Student: The target is a DinB family protein from Aureispira: MKEAITLLRNIRANYVRELNQLTLDELNYIPPTHNNNIIWNIGHSLVVQQLLCYKFSNLDTYLTDPILAKYARGTAPTANVPKIEVDLIRKMLIKSVDLLEKDMAAQRFQVYKEYTVGFGAHLTSITEAITFNNVHESLHYGYLMALKKLL

The starting design is a 73-residue minibinder: SEFDKLSLLEKAVVAFLYGYLEASPDPNPKAFEKFLRVLQSGDDEALVKLLMENFGFSKEEAEELVKFLKENS

Predicted starting complex, target first:
């Protein structure tokens, strides 16, 4: 399990690097051929990790309901994301991994609501959720790298 | 499936390339299958070359992705 958290931390460091390198306008840019942007892919990755690890473990997430809804599966950007929200996401990208590691050490994940995700995978435990989340966040990082080439 | 046999890091790289192709204006699915074979071979130089030639990465981008694989294996 340490390997999965280390990989997640490395993916999140890459996300933070993108937030630091790109301007607010670049993060919000939606190419004509697409329906989302770089900031949505990053926010979506953060939100889904919270749902997979905490909501499906019958725990409160560390994100507010408006943020969870804004970046949920099936959503798209409806307005430019302001700098204050990008700053919140930047902070939470790192803090959420620290909290996951702390909460695992504290044995907070006692139950898991069985859930079927993409690729037909069935998640029955926090360890399966973390493993799938690494795959999911890697996919969105690839997606945003292609968006970045369209800037 | 062959995806299920991959290590966690290999799954992450495969997923990254899948997302990259999905967002790309001119996707090439044959390049993805070739990537899986080269990835499993362990030939880093072939992997860099394939990323450049078939996925449109710069040499620097391809080397960074391969370096990421090595540092997390």
């Amino acid at each position: 399990m340490k390997e999965a958290i280390t990989l997640l931390r490395n993916i999140r460091a890459n996300y933070v690097r993108e937030l630091n390198q790109l301007t607010l306008d670049e993060l919000n840019y939606i190419p004509p051929t697409h329906n989302n942007n770089i900031i949505w892919n990053i926010g979506h990755s953060l939100v889904v990790q919270q749902l997979l690890c905490y909501k499906f473990s019958n725990l409160d997430t560390y994100l507010t309901d408006p943020i969870l809804a804004k970046y949920a599966r099936g959503t798209a950007p409806t307005a430019n994301v302001p700098k204050i929200e990008v700053d919140l996401i930047r902070k939470m990208l790192i803090k959420s991994v620290d909290l996951l590691e702390k909460d695992m050490a504290a044995q907070r994940f006692q139950v898991y609501k069985e859930y079927t995700v993409g690729f037909g995978a069935h998640l029955t435990s926090i360890t399966e959720a973390i493993t799938f989340n690494n795959v999911h966040e890697s996919l969105h990082y690839g997606y945003l790298m292609a968006l970045k080439k369209l800037l | 499936s062959e995806f299920d046999k991959l290590s966690l890091l290999e799954k992450a790289v495969v997923a990254f390339l899948y997302g990259y192709l999905e967002a790309s204006p001119d996707p090439n699915p044959k390049a993805f299958e070739k990537f899986l074979r080269v990835l499993q071979s362990g030939d880093d130089e072939a992997l860099v070359k394939l990323l450049m030639e078939n996925f449109g990465f710069s040499k620097e981008e391809a080397e960074e992705l391969v370096k990421f694989l090595k540092e997390n294996s």

Where do they meet?

Tutor: On a mostly helical surface. The binder's first helix lies against the target's A4, L7 and the stretch from V135 to K149, reaching H34 in a loop. Its fourth helix meets target L7, N10 and K149. All structures and binding outcomes here are computed predictions rather than measurements.

Student: What does the first round, with binder mutations A15Q, F16Y and A23L, give?

Tutor: Computed binding goes down sharply. In the first helix, A15 sat against target V135 and L139, F16 against Y141, G142 and M145, and A23 against Y143. The variant has no reliable pose. Larger side chains may crowd this face, but no single mutation can be blamed.

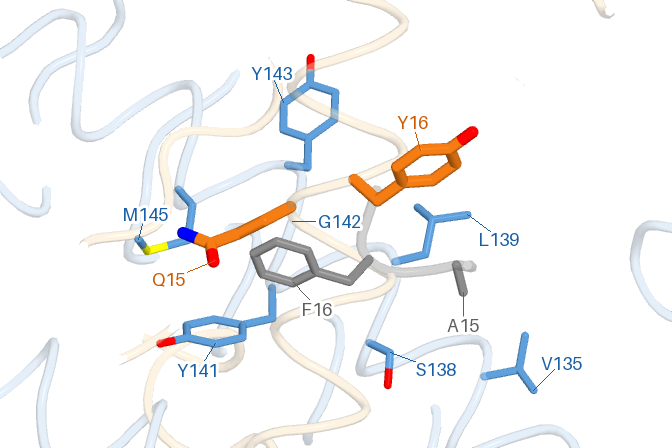
F16Y and A15Q overlaid on the earlier pose near target V135, L139, Y141 and M145, with old side chains gray, new ones orange and target residues blue. These views use one predicted model apiece and draw its polar contacts as dashes; the text counts only contacts that most of the models share.

Student: What about L21M?

Tutor: Predicted binding is about the same. Neither leucine nor methionine at this first-helix position keeps contact with the target, and the starting design remains the current lead.

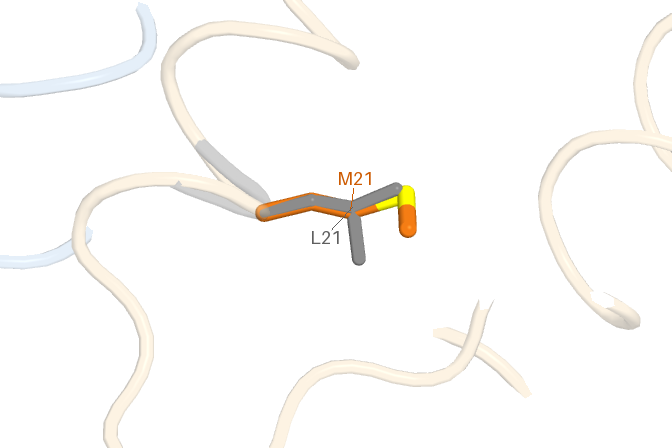
L21M, with no target residue close enough to draw.

Student: And L8F, A23V and F68Y together?

Tutor: They are strongly disfavored by the calculation. Binder L8 and F68 both rested on target L7, while A23 touched Y143 and hydrogen-bonded through its backbone to H34. Added bulk may spoil these fits, but the variant cannot be placed confidently, so the cause is unclear.

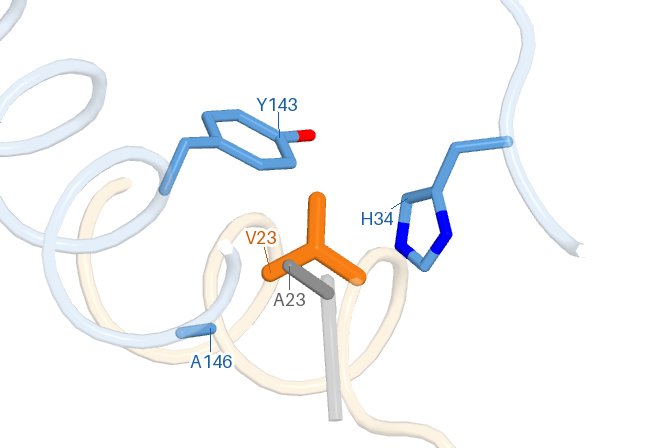
A23V beside target H34, Y143 and A146.

Student: How does Y20K fare?

Tutor: It is predicted to bind worse. The binder's tyrosine spanned target G142, M145, A146 and K149. Lysine keeps only the packing on G142 and brings its positive charge near K149, so lost coverage and repulsion probably both contribute.

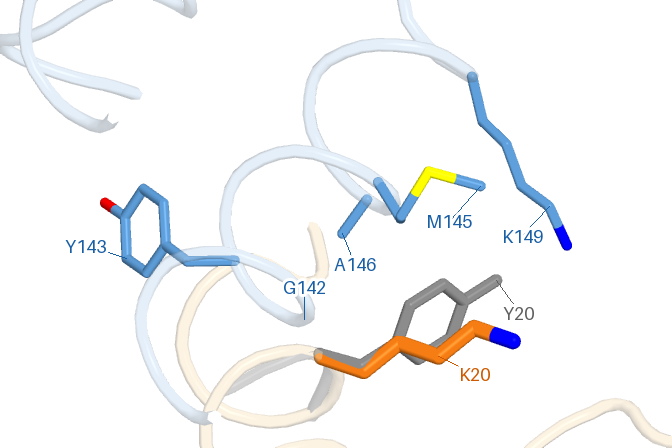
Y20K facing target G142, M145, A146 and K149.

Student: What if Y20K comes with A12F and E61L?

Tutor: That combination underperforms badly in silico. It removes the same tyrosine and binder E61's salt bridge to target K149, and enlarges A12, which grazed target L7 and S138. No trustworthy pose emerges to show what each replacement does.

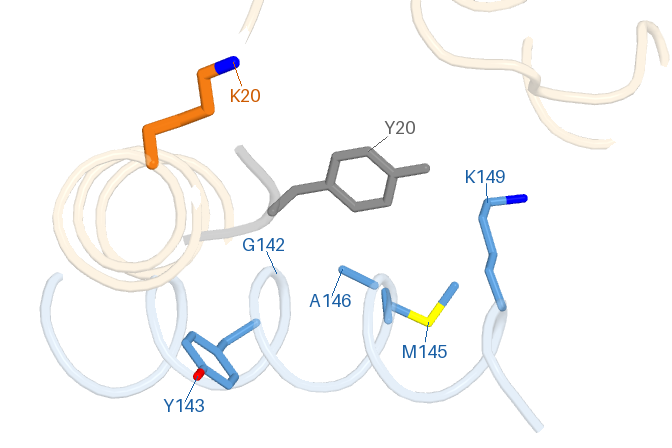
Y20K overlaid on the earlier pose near target G142, M145, A146 and K149.

Student: What does L9V do?

Tutor: It is predicted to strengthen binding, and this variant becomes the current lead. Both side chains only brush target L7, but contacts appear elsewhere: binder L8 with target T131, binder F16 with target S138, and a salt bridge from binder E64 to target R17. The smaller residue may let the helices settle differently.

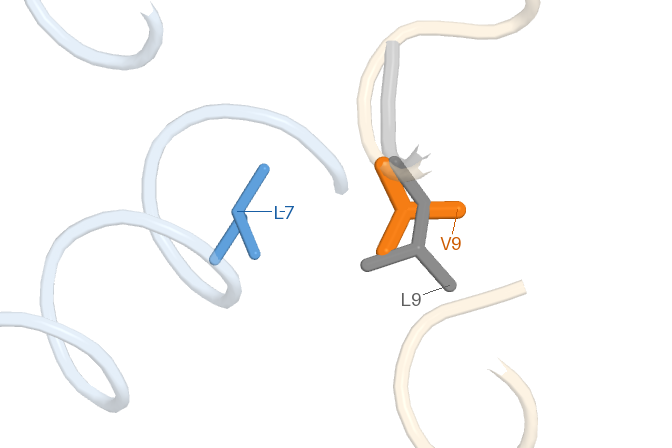
L9V near target L7.

Student: With V9 in place, what about L8D?

Tutor: Computed binding hardly moves, so L8 stays. The leucine lay against target A4, L7 and T131, whereas aspartate just skims L7 and T131. That hydrophobic contact appears dispensable.

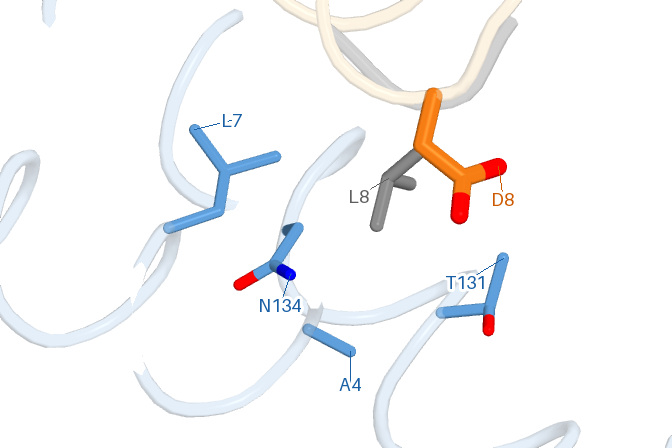
L8D beside target A4, L7, T131 and N134.

Student: And the round with A12V, L21M and P29Y?

Tutor: It outperforms the current lead in silico, and all three mutations carry forward. Where alanine scarcely reached target N134 and S138, valine nestles against them. M21 and the second helix's Y29 make no lasting target contact, and binder L8, E22 and F68 lose their packing on target T131, Y143 and N10, respectively. Better filling at position 12 is plausible, but this round does not isolate it.

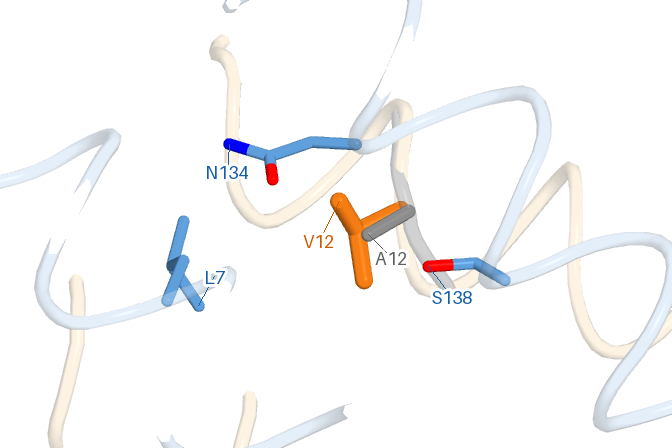
A12V facing target L7, N134 and S138.

Student: What comes of Y20F, E22F and S24V?

Tutor: The calculation shows no real preference, so none is kept. Binder F20 covers the same target residues as tyrosine, suggesting that the ring matters more than the hydroxyl. F22 gains contact with target Y143, while loop position 24 still only grazes target A146. The effects could also offset one another.

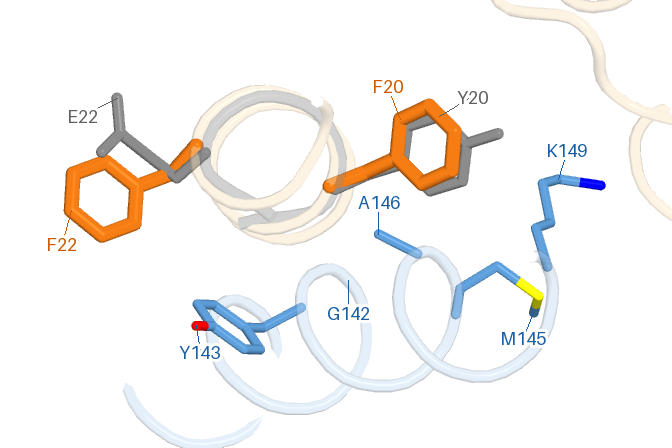
Y20F and E22F near target G142, Y143, M145, A146 and K149.

Student: And E22M alone?

Tutor: Predicted binding holds level. The glutamate had no consistent target partner, while methionine reaches target L139 and Y143. Extra hydrophobic contact here brings no evident benefit, and E22 stays.

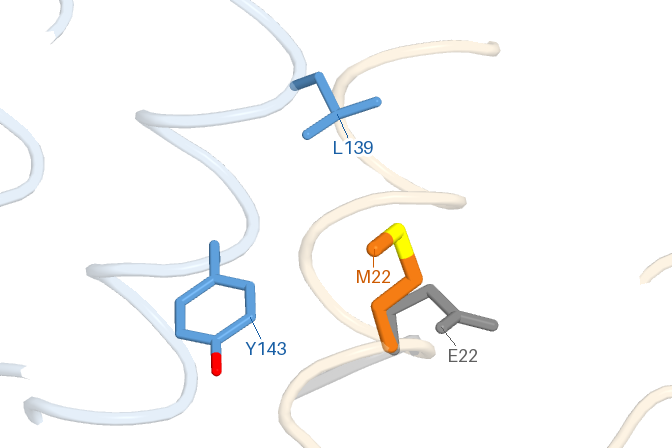
E22M beside target L139 and Y143.

Student: How about V9W, Y18F and G19Y?

Tutor: This variant is predicted to bind far worse. Binder V9 lightly touched target L7, Y18 brushed L139, and G19 lay near L139, G142 and Y143. There is no dependable pose afterward. A ring may not fit where glycine was, though the other mutations could contribute.

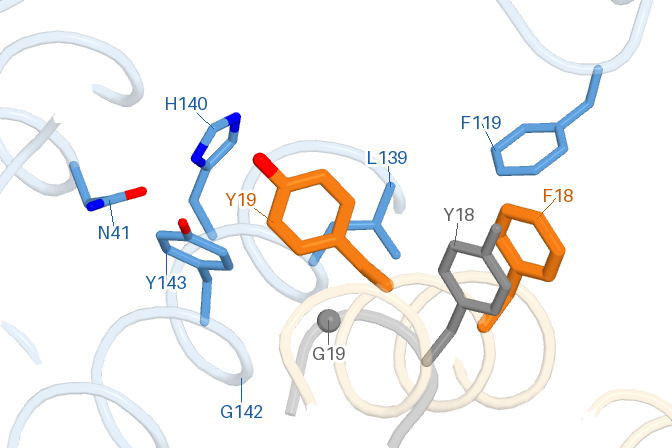
G19Y and Y18F near target L139, H140, G142 and Y143.

Student: What happens with E22A?

Tutor: Computed binding is essentially unchanged, and the current lead stands. Alanine makes glancing contact with target Y143, where glutamate had nothing steady. Binder position 22 seems indifferent to quite different side chains.

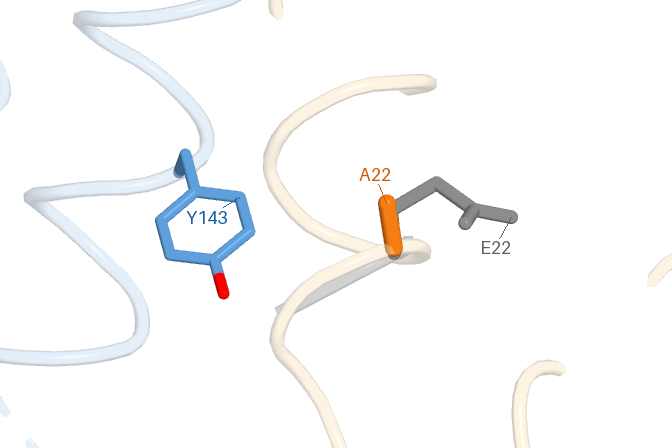
E22A near target Y143.

Student: And E61S, in the fourth helix?

Tutor: It is predicted to weaken binding. Glutamate formed a salt bridge with target K149, and the short, neutral serine holds no target contact. Binder V12 also loses its packing on target S138. The charge pair may help keep the binder seated.

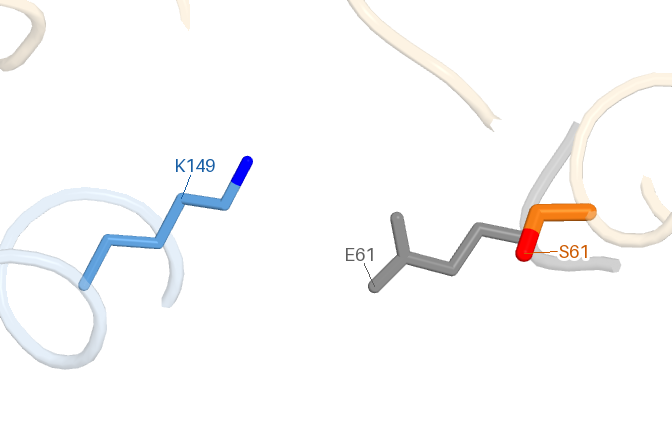
E61S near target K149.

Student: What does G19W give?

Tutor: Computed binding goes down steeply. The binder's glycine, with no side chain, lay just touching target L139, G142 and Y143. With tryptophan, no convincing pose is found. This single mutation suggests there is no room for a large ring, consistent with the round containing G19Y.

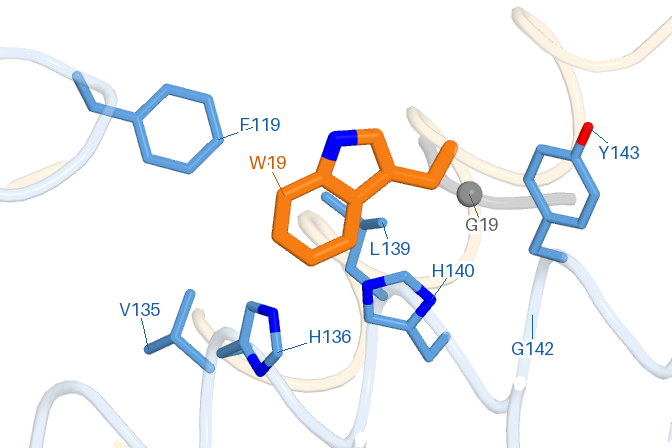
G19W overlaid on the earlier pose near target L139, H140, G142 and Y143.

Student: What about A23G?

Tutor: It performs about equally in silico and is not kept. Glycine loses alanine's packing on target Y143 but retains the backbone hydrogen bond to H34. New contacts may compensate: binder G19 forms a backbone-to-backbone hydrogen bond with target Y143, and binder E22 and P25 touch target Y143 and T33, respectively.

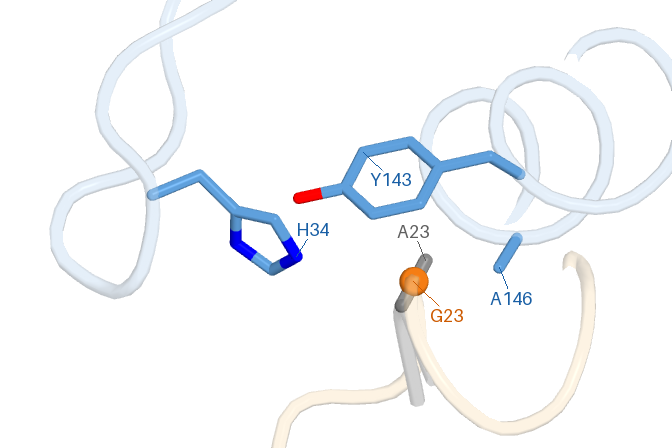
A23G beside target H34, Y143 and A146.

Student: And A23S?

Tutor: Predicted binding is again similar, so A23 stays. Serine preserves alanine's contacts and adds hydrogen bonds to target H34 and the backbone of Y143. These may only repay the cost of taking its hydroxyl out of water.

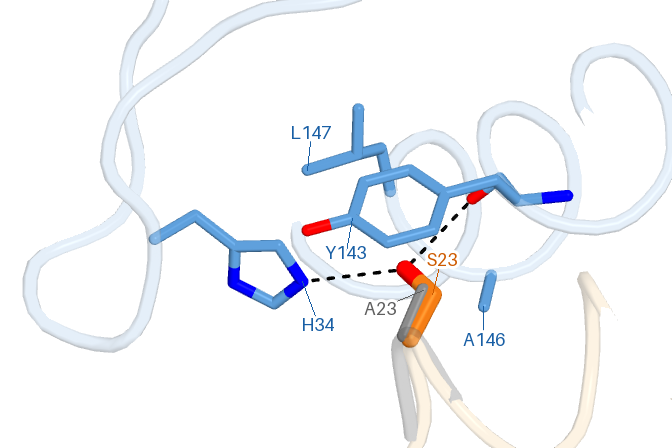
A23S beside target H34, Y143, A146 and L147.

Student: How does V14A fare?

Tutor: It is favored by the calculation and joins the current lead. Neither valine nor alanine at this first-helix position steadily touches the target, so the contacts do not explain the gain.

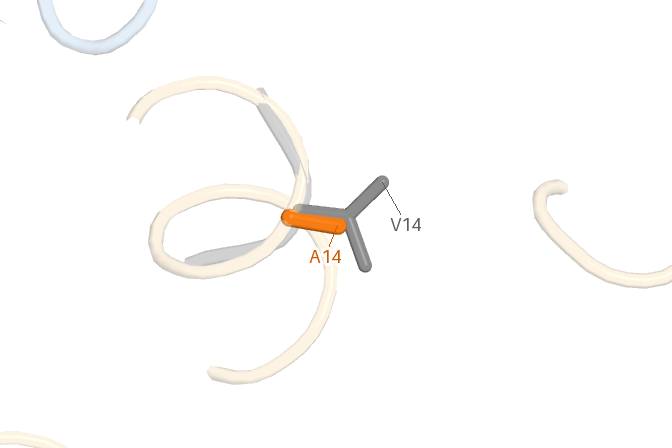
V14A, with no target residue close enough to draw.

Student: Which design is best overall?

Tutor: The one carrying L9V, A12V, V14A, L21M and P29Y. It is predicted to bind far better than the start, with a confidently modelled interface. Its sequence is: SEFDKLSLVEKVVAAFLYGYMEASPDPNYKAFEKFLRVLQSGDDEALVKLLMENFGFSKEEAEELVKFLKENS

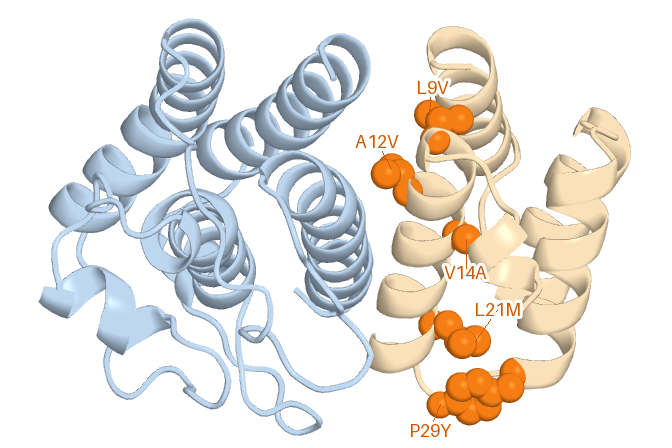
The final complex, with the target pale blue, the binder pale orange and side chains that differ from the start as orange spheres.

Student: So what does this target want from a binder?

Tutor: The predictions favor a largely hydrophobic helix face mixing small residues with aromatic rings. Binder V12 fits against target L7, N134 and S138, A15 against V135 and L139, and F16 against Y141, G142 and M145. A ring at binder position 20 covers target G142, M145, A146 and K149. From the fourth helix, a glutamate at 61 pairs with target K149, while F68 rests on target L7 and N72 hydrogen-bonds to N10, though those two are never varied alone.

The calculations also favor keeping glycine at binder position 19 and a small residue at 23, and trimming positions 9 and 14 to valine and alanine, despite their having little or no target contact. Positions 8 and 22 look tolerant. What they disfavor is a large ring at 19, lysine at 20 beside target K149, loss of the acid at 61, and enlarging several of the closely fitted residues at once.